Side-chain changes in a minibinder designed against a Streptomyces peptidase inhibitor

The target, a Streptomyces protein of peptidase inhibitor family I36, had this sequence: MNARRKFLSVGAATVAALGATLVTAPDASARSMRGCDFPRVCFYKTQADYDAHRPTAAYKDVTSGFQKLGSRARGSVKAVNTRNDDGAIVTFANKPGTVCVQADSWWHFGSDVVTHIRIVDSPTC

The starting design, a helical minibinder of 63 residues, had this sequence: FDFDLDSMSRRQLREFLDDIFDRIRSRGRANNRLQQIIQRFLQSPYTPASRAALRRALYDFFQ

In silico complex, binder last:
């Protein structure tokens, strides 16, 4: 079993005793992940940026059309969406179709080269 | 796969699944199937039923 976790949840009764995670807890400011703060959709150019909790670009406007990603977002390996009610539709240079980076979620792009974003008023796009 | 998914909030589980995916990916085994399993769950209402479905899907994936 590969049990490397952000929380040491190993049993029902004693899990609360692992409150040490609260000392190193995720940012106590609202909805934050990997250094991305609400209400942003953040991009991470490299895995090292993601591991370091260092977004390389962020977007927050709901728009009627797609925005071209800037150079610090284009081709990112990861995205995090900290919004509650809005999904982020993204497009790619090297494949057809779109992906929804859902509200309160993340997405790993792999070899897909992300190029555009549209934040929409639906959490599942 | 043997974690108590019901002891976690949705946000905790999201971060847990992120950590699992990154560890599997770094070993060259992460694929579209695992991401689709996780993302289908994150798309679902946060209920005991959706957590049970996630647990079953992860169990089958890691066989």
């Amino acid at each position: 079993m590969n049990a490397r976790r952000k929380f040491l949840s190993v049993g029902a009764a004693t899990v609360a005793a692992l409150g040490a995670t609260l000392v190193t807890a995720p940012d106590a400011s609202a909805r934050s992940m990997r250094g991305c703060d609400f209400p942003r959709v953040c991009f991470y150019k490299t895995q090292a940026d993601y591991d370091a909790h260092r977004p390389t670009a962020a977007y927050k406007d709901v728009t009627s059309g797609f925005q071209k990603l800037g150079s610090r977002a284009r081709g990112s390996v990861k995205a995090v969406n900290t919004r509650n009610d809005d999904g982020a539709i993204v497009t790619f240079a090297n494949k057809p179709g779109t992906v929804c980076v859902q509200a309160d979620s993340w997405w790993h792009f792999g070899s897909d080269v992300v190029t555009h974003i549209r934040i929409v008023d639906s959490p599942t796009c | 796969f043997d974690f108590d998914l019901d002891s976690m909030s949705r946000r905790q589980l999201r971060e847990f699944l992120d950590d699992i995916f990154d560890r599997i990916r770094s070993r060259g085994r992460a694929n579209n199937r695992l991401q689709q399993i996780i993302q289908r769950f994150l798309q679902s209402p946060y209920t005991p039923a959706s957590r049970a479905a996630l647990r079953r899907a992860l169990y089958d994936f890691f066989q």

The site centred on a target strand running from D104 to H108, with Q102 in the preceding loop and M33, R34, Y50 and K78 nearby. The binder's first helix presented R10, R11 and R14 to the target's D104, F21 to its W106 and H108, and D18 and D22 to its R34. From the second helix, Q35, I38, Q39 and Q43 lay along the same strand and loop. All structures and binding changes described here were computed, and none was observed experimentally.

The R25M variant was predicted to bind less tightly than the starting design and was discarded. In the loop after the binder's first helix, R25 had hydrogen bonded to the target's Q47 and rested against H108, close to the like charge of K78. Methionine kept only the H108 contact. The pose also shifted, costing the binder's R10 its bonds to D104 and R14 its backbone hydrogen bond to W106.

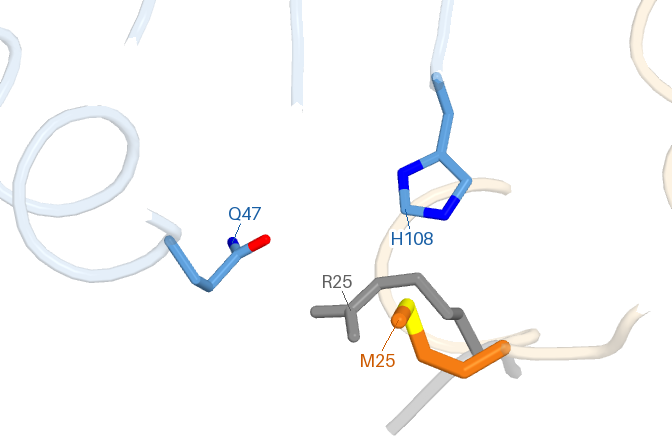
R25M beside Q47 and H108, with the old side chain in gray, the new one in orange and target residues in blue. Each close-up shows one of several predicted models, with close polar atoms joined by dashes; the text follows the consensus of the predictions, so the two can differ.

Relative to the starting design, F16L/R25G was predicted to bind better, and it became the best design so far. Position 16, in the first helix, made no lasting target contact with either side chain, and glycine gave up all the contacts of R25. Losing the Q47 bond therefore seemed insufficient to explain the methionine result. Glycine may have suited the loop's shape, but its effect could not be separated from that of F16L.

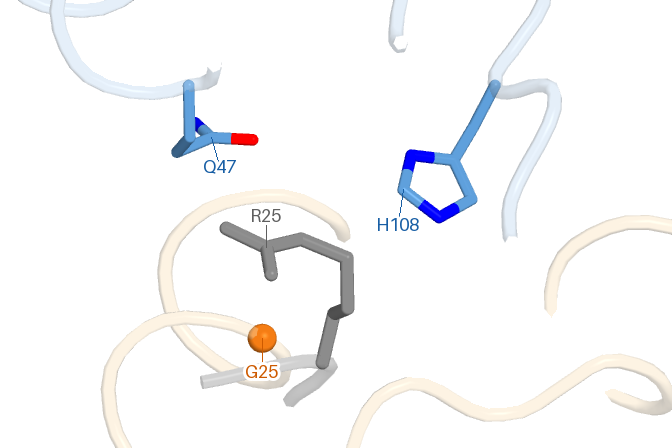
R25G with the target's Q47 and H108.

With L17W/Q39I in place, the binder plausibly bound far worse according to the model, and no reliable pose emerged. In the first helix, L17 had only grazed the target's W106, whereas Q39 had hydrogen bonded to the W106 backbone and lain against W107. Isoleucine has no polar group for such a bond, and a bulky tryptophan at 17 may have added crowding.

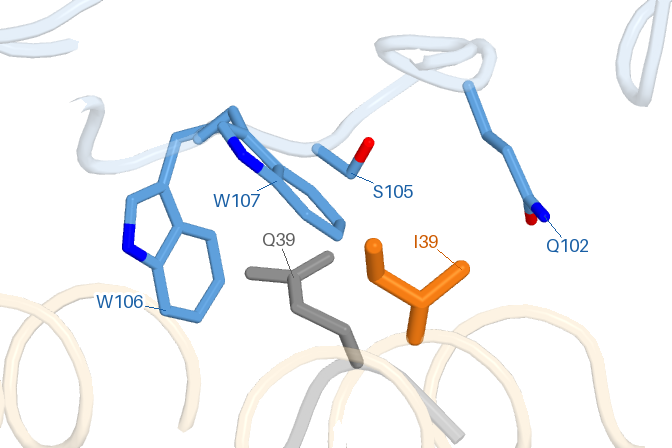
Q39I with the target's Q102, S105, W106 and W107.

The S7P/R10K variant, set against the best design so far, was a much weaker binder in the prediction. Loop position 7 stayed clear of the target throughout. R10 had formed a salt bridge with the target's D104 and a hydrogen bond to its backbone, but in the shifted pose lysine held no stable contact. Charge alone may not replace arginine's longer reach and multiple hydrogen bond donors, although proline could also have disturbed the nearby backbone.

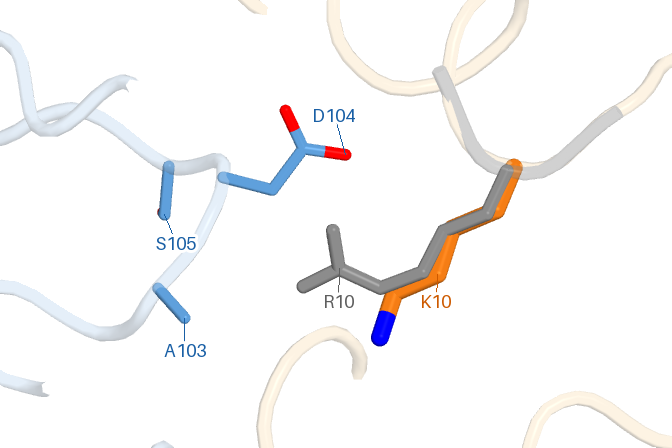
R10K with the target's A103, D104 and S105.

Q39Y/L42A was expected to leave the binder binding far less tightly, and the complex could not be placed with confidence. Tyrosine put a rigid ring where glutamine had reached the target backbone, while alanine removed a second-helix leucine that had brushed the target's Q102, S105 and W106. Either change could have spoiled the fit.

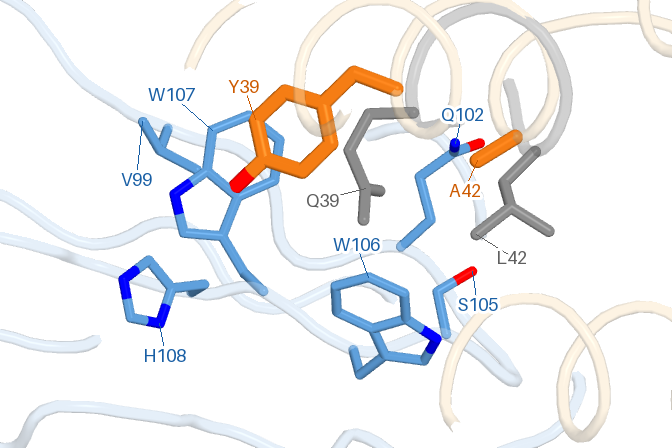
Q39Y/L42A laid onto the earlier design's pose, with the target's V99, Q102 and S105 to H108.

The modelled complex with Q35H/Q39W was much weaker than that of the best design so far, and its pose was uncertain. Q35 had lain against the target's W107 and H108 and hydrogen bonded to the H108 backbone. Both glutamines facing the strand were thus replaced by rings, which were perhaps less able to follow its edge.

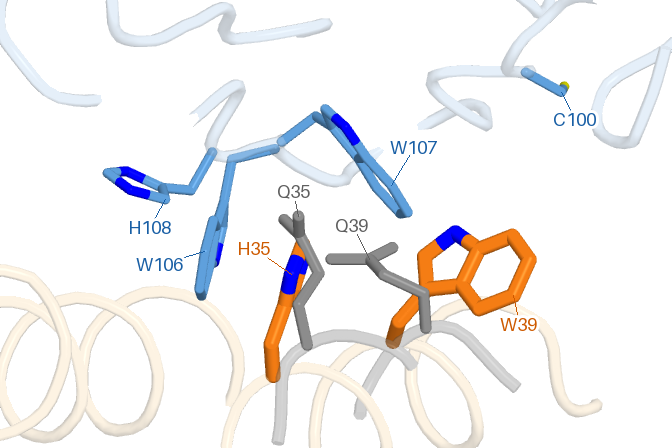
Q35H/Q39W with the target's C100, W106, W107 and H108.

Compared with the best design so far, D22S/L42Y was computed to bind worse. Serine reduced the salt bridge between D22 and the target's R34 to a hydrogen bond and lost the bond to Q47, though it removed a negative charge near D51. Tyrosine lay against S105 and made a backbone hydrogen bond to Q102. As the pose moved, the binder's L17, Q43 and S44 gained contacts, but R10 let go of D104 and R14 no longer rested on W106. The lost charge pairs may have outweighed the gains.

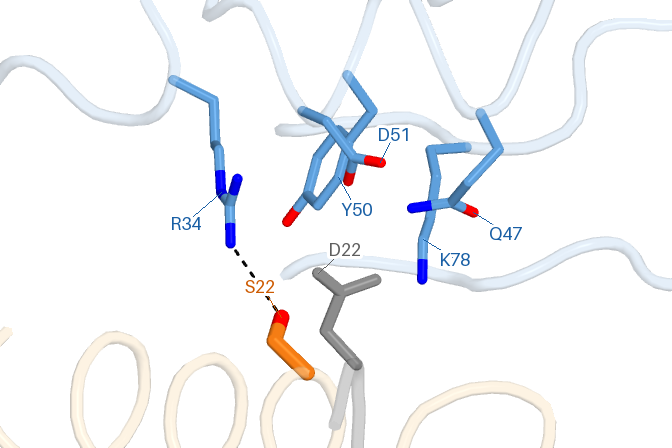
D22S with the target's R34, Q47, Y50, D51 and K78.

With Q43M, predicted binding was about the same, and the change was not kept. Methionine lay against the target's Q102, as glutamine had, reached T124 and added a backbone hydrogen bond to Q102. In the adjusted pose, the binder's Q39 also bonded to Q102, while its D19 lost a salt bridge with the target's R34. These differences apparently offset one another.

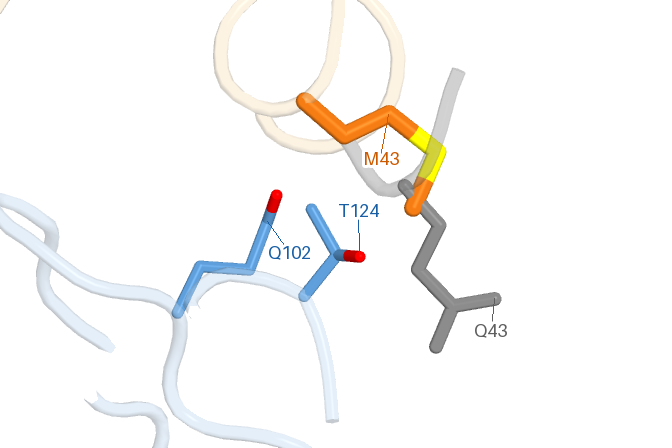
Q43M with the target's Q102 and T124.

The Q12V/Q39M variant was a far weaker predicted binder than the best design so far and had no dependable pose. Q12, in the first helix, had made only glancing contact with the target's R4. Methionine resembles glutamine in size and flexibility but lacks its amide, which suggested that position 39 needed hydrogen bonding as well as shape. Valine, which is poorly suited to helices, may also have contributed.

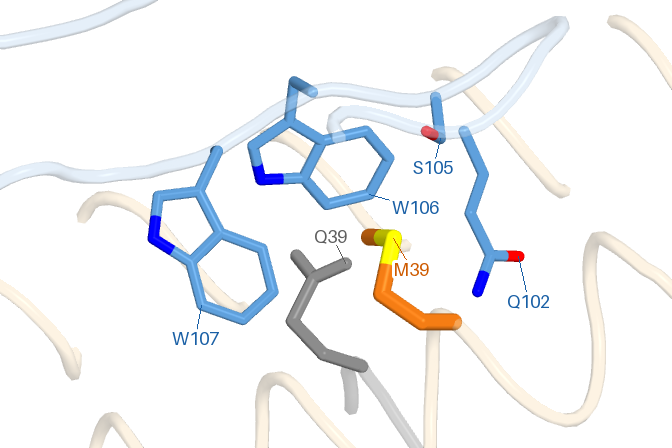
Q39M with the target's Q102, S105, W106 and W107.

R14H/P45R was expected to tighten binding, and it became the best design so far. Loop position 45 had no persistent target contact before or after. Histidine gave up the salt bridge from R14 to the target's D104 and the packing against M33, D104 and W106. It kept the S105 contact and the backbone hydrogen bond to W106, and added a bond to the D104 backbone.

The binder resettled, with Q39 now bonding to the H108 backbone and L42 resting on W106. Meanwhile R10 lost its bond to the D104 backbone, D19 its bridge to the target's R34, and Q35 its contact with W107. A shorter residue at 14 may have seated the binder better against the strand, though P45R could have shared in the gain.

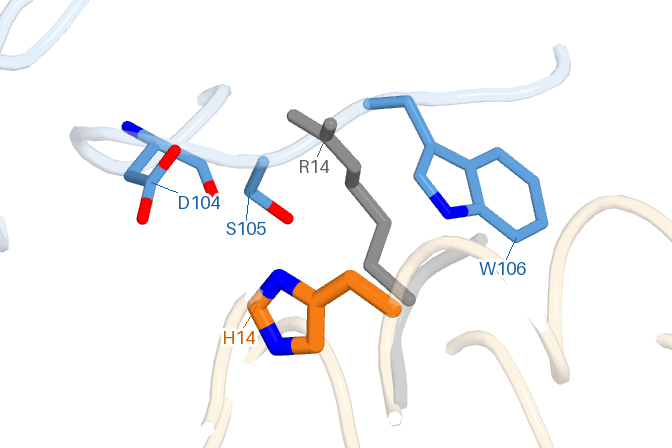
R14H with the target's D104, S105 and W106, the old binder laid onto the new pose.

The complex with F21A/S44F was predicted to be much less tight than that of the new best design, and no trustworthy pose was found. Alanine removed the ring that had lain against the target's W106 and H108, probably leaving a gap over these aromatic residues. At the same time, phenylalanine added bulk in the loop after the second helix, where S44 had just reached Q102.

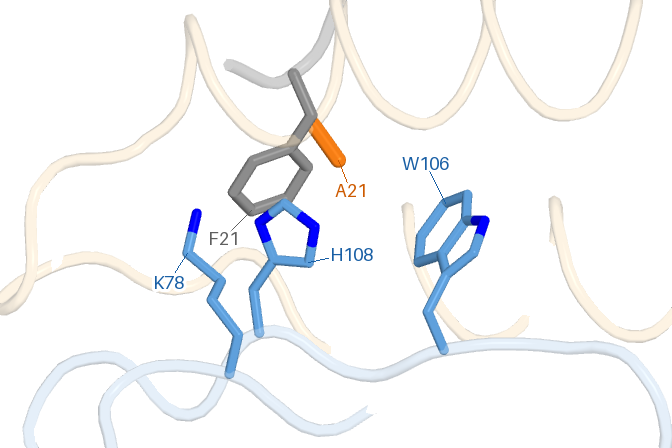
F21A with the target's K78, W106 and H108.

Against the best design so far, R23L/Q39D bound far worse in the model, with no well-defined pose. The binder's R23, in the first helix, had made no sustained target contact, while Q39 had touched W107 and H108 and bonded to the H108 backbone. Aspartate is shorter, charged and unable to donate a side-chain hydrogen bond. Every replacement of Q39 had now fared badly, which implicated the glutamine even though none was tested alone.

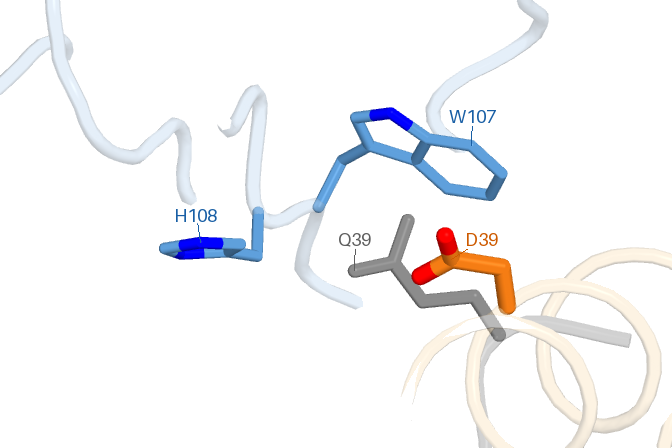
Q39D with the target's W107 and H108.

With S9T/N31E, the binder plausibly bound better by the model's estimate, and both changes were carried forward. Loop position 9 remained out of contact, and E31 in the second helix only skimmed the target's H108, which asparagine had not steadily reached. The pose shifted, but the contacts did not explain the gain.

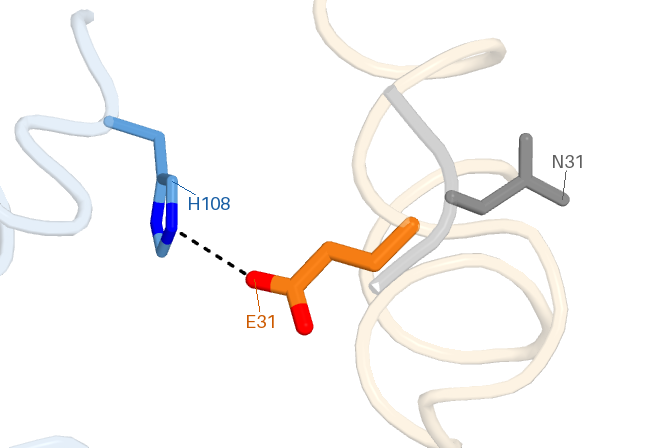
N31E with the target's H108.

The R10Y/H14W variant was computed to be a much weaker binder than the best design so far, and its position on the target was unresolved. R10 had by then been bonding to the backbone of the target's A103, and H14 to the D104 and W106 backbone. Two large aromatic groups may have been too much for this closely fitted polar patch.

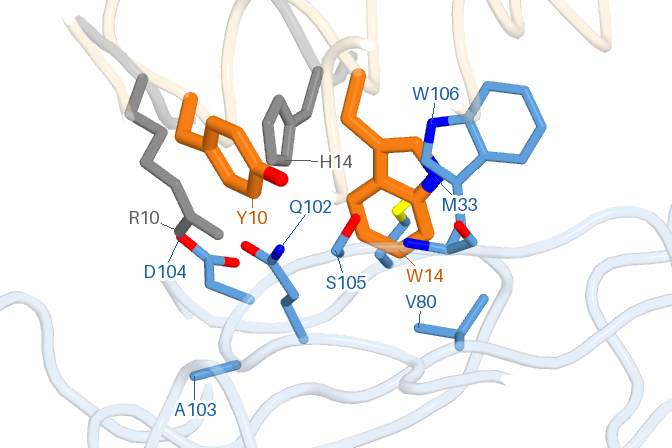
R10Y/H14W laid onto the earlier design's pose, with the target's M33, V80 and Q102 to W106.

S44Q was expected to leave the binder binding less tightly, and it was dropped. The backbone hydrogen bond from position 44 to the target's Q102 survived, but the longer side chain added no contact. The pose moved, so that R10 lost its A103 bond and D22 exchanged its bond to the target's Q47 for a salt bridge with K78. A small residue may have fitted this loop more easily.

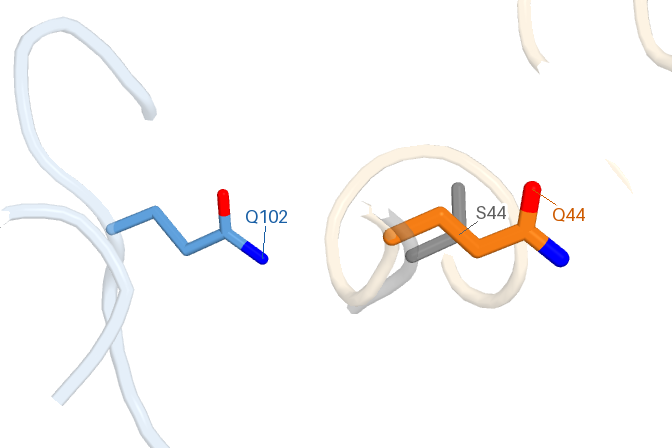
S44Q with the target's Q102.

The complex with Q35R was predicted to be tighter than that of the best design so far, and the change was kept. Glutamine had lain against the target's H108 and bonded to its backbone, whereas arginine made only slight contact with H108. In the shifted pose, the binder's D22 gained a salt bridge with K78. This may have helped, but the same bridge had appeared in the weaker S44Q variant, so the contacts gave only a partial explanation.

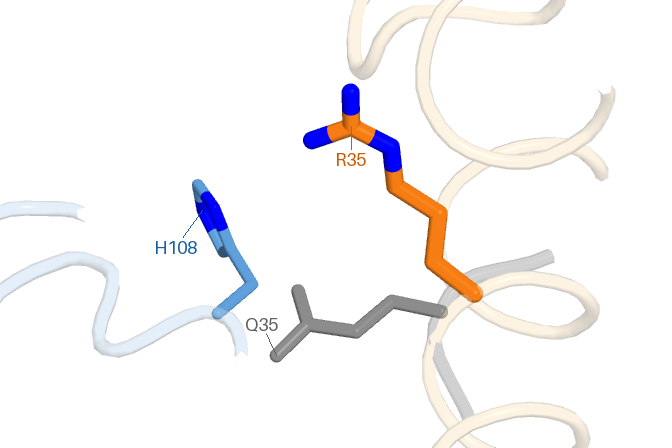
Q35R with the target's H108, the old binder laid onto the new pose.

Relative to this design, Q43V was predicted to bind about equally well and was not adopted. Valine lost the hydrogen bond to the backbone of the target's C100 but kept the W107 contact and the backbone bond to Q102, while neighbouring L42 lost its own bond to Q102. Together with Q43M, this suggested that the amide at 43 was dispensable.

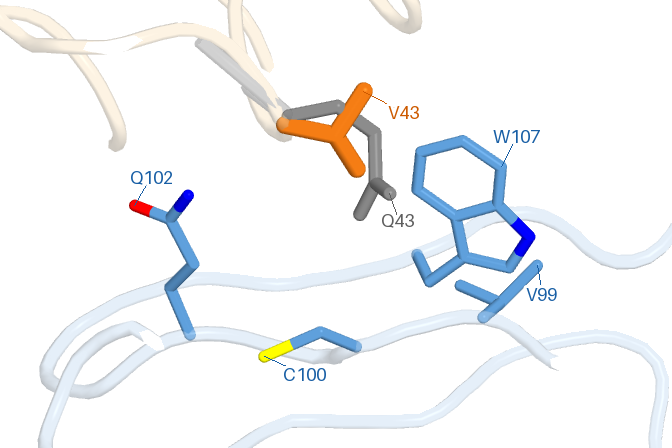
Q43V with the target's V99, C100, Q102 and W107.

The best design overall carried S9T/R14H/F16L/R25G/N31E/Q35R/P45R. It had a confidently modelled interface and was predicted to bind far better than the starting design.

Its sequence was: FDFDLDSMTRRQLHELLDDIFDRIGSRGRAENRLRQIIQRFLQSRYTPASRAALRRALYDFFQ

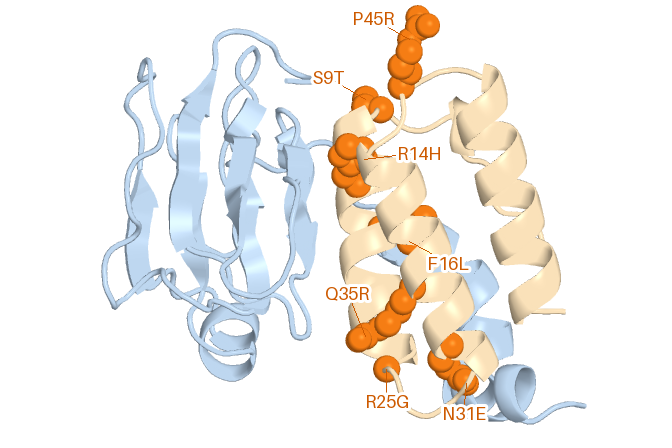
The final complex, with the target in pale blue, the binder in pale orange and side chains that differ from the start as orange spheres.

Taken together, the predictions favored a binder that followed the target's backbone from Q102 to H108 with hydrogen bonds while covering W106. The preferred binder residues there were glutamine at 39, arginine at 10, histidine at 14 and a small serine at 44, with F21, I38 and L42 supplying the nonpolar cover. Around this core, R11 paired with the target's D104, and acidic D18 and D22 faced its basic R34, with D22 also reaching K78. Position 43 accepted polar or nonpolar side chains, and arginine was preferred to glutamine at 35 despite making less contact.

The predictions argued against replacing Q39, shrinking F21, removing the charge at 22, enlarging S44 or placing large aromatics at 10 and 14. Most of these cautions rested on paired changes, so they were less certain for any single position.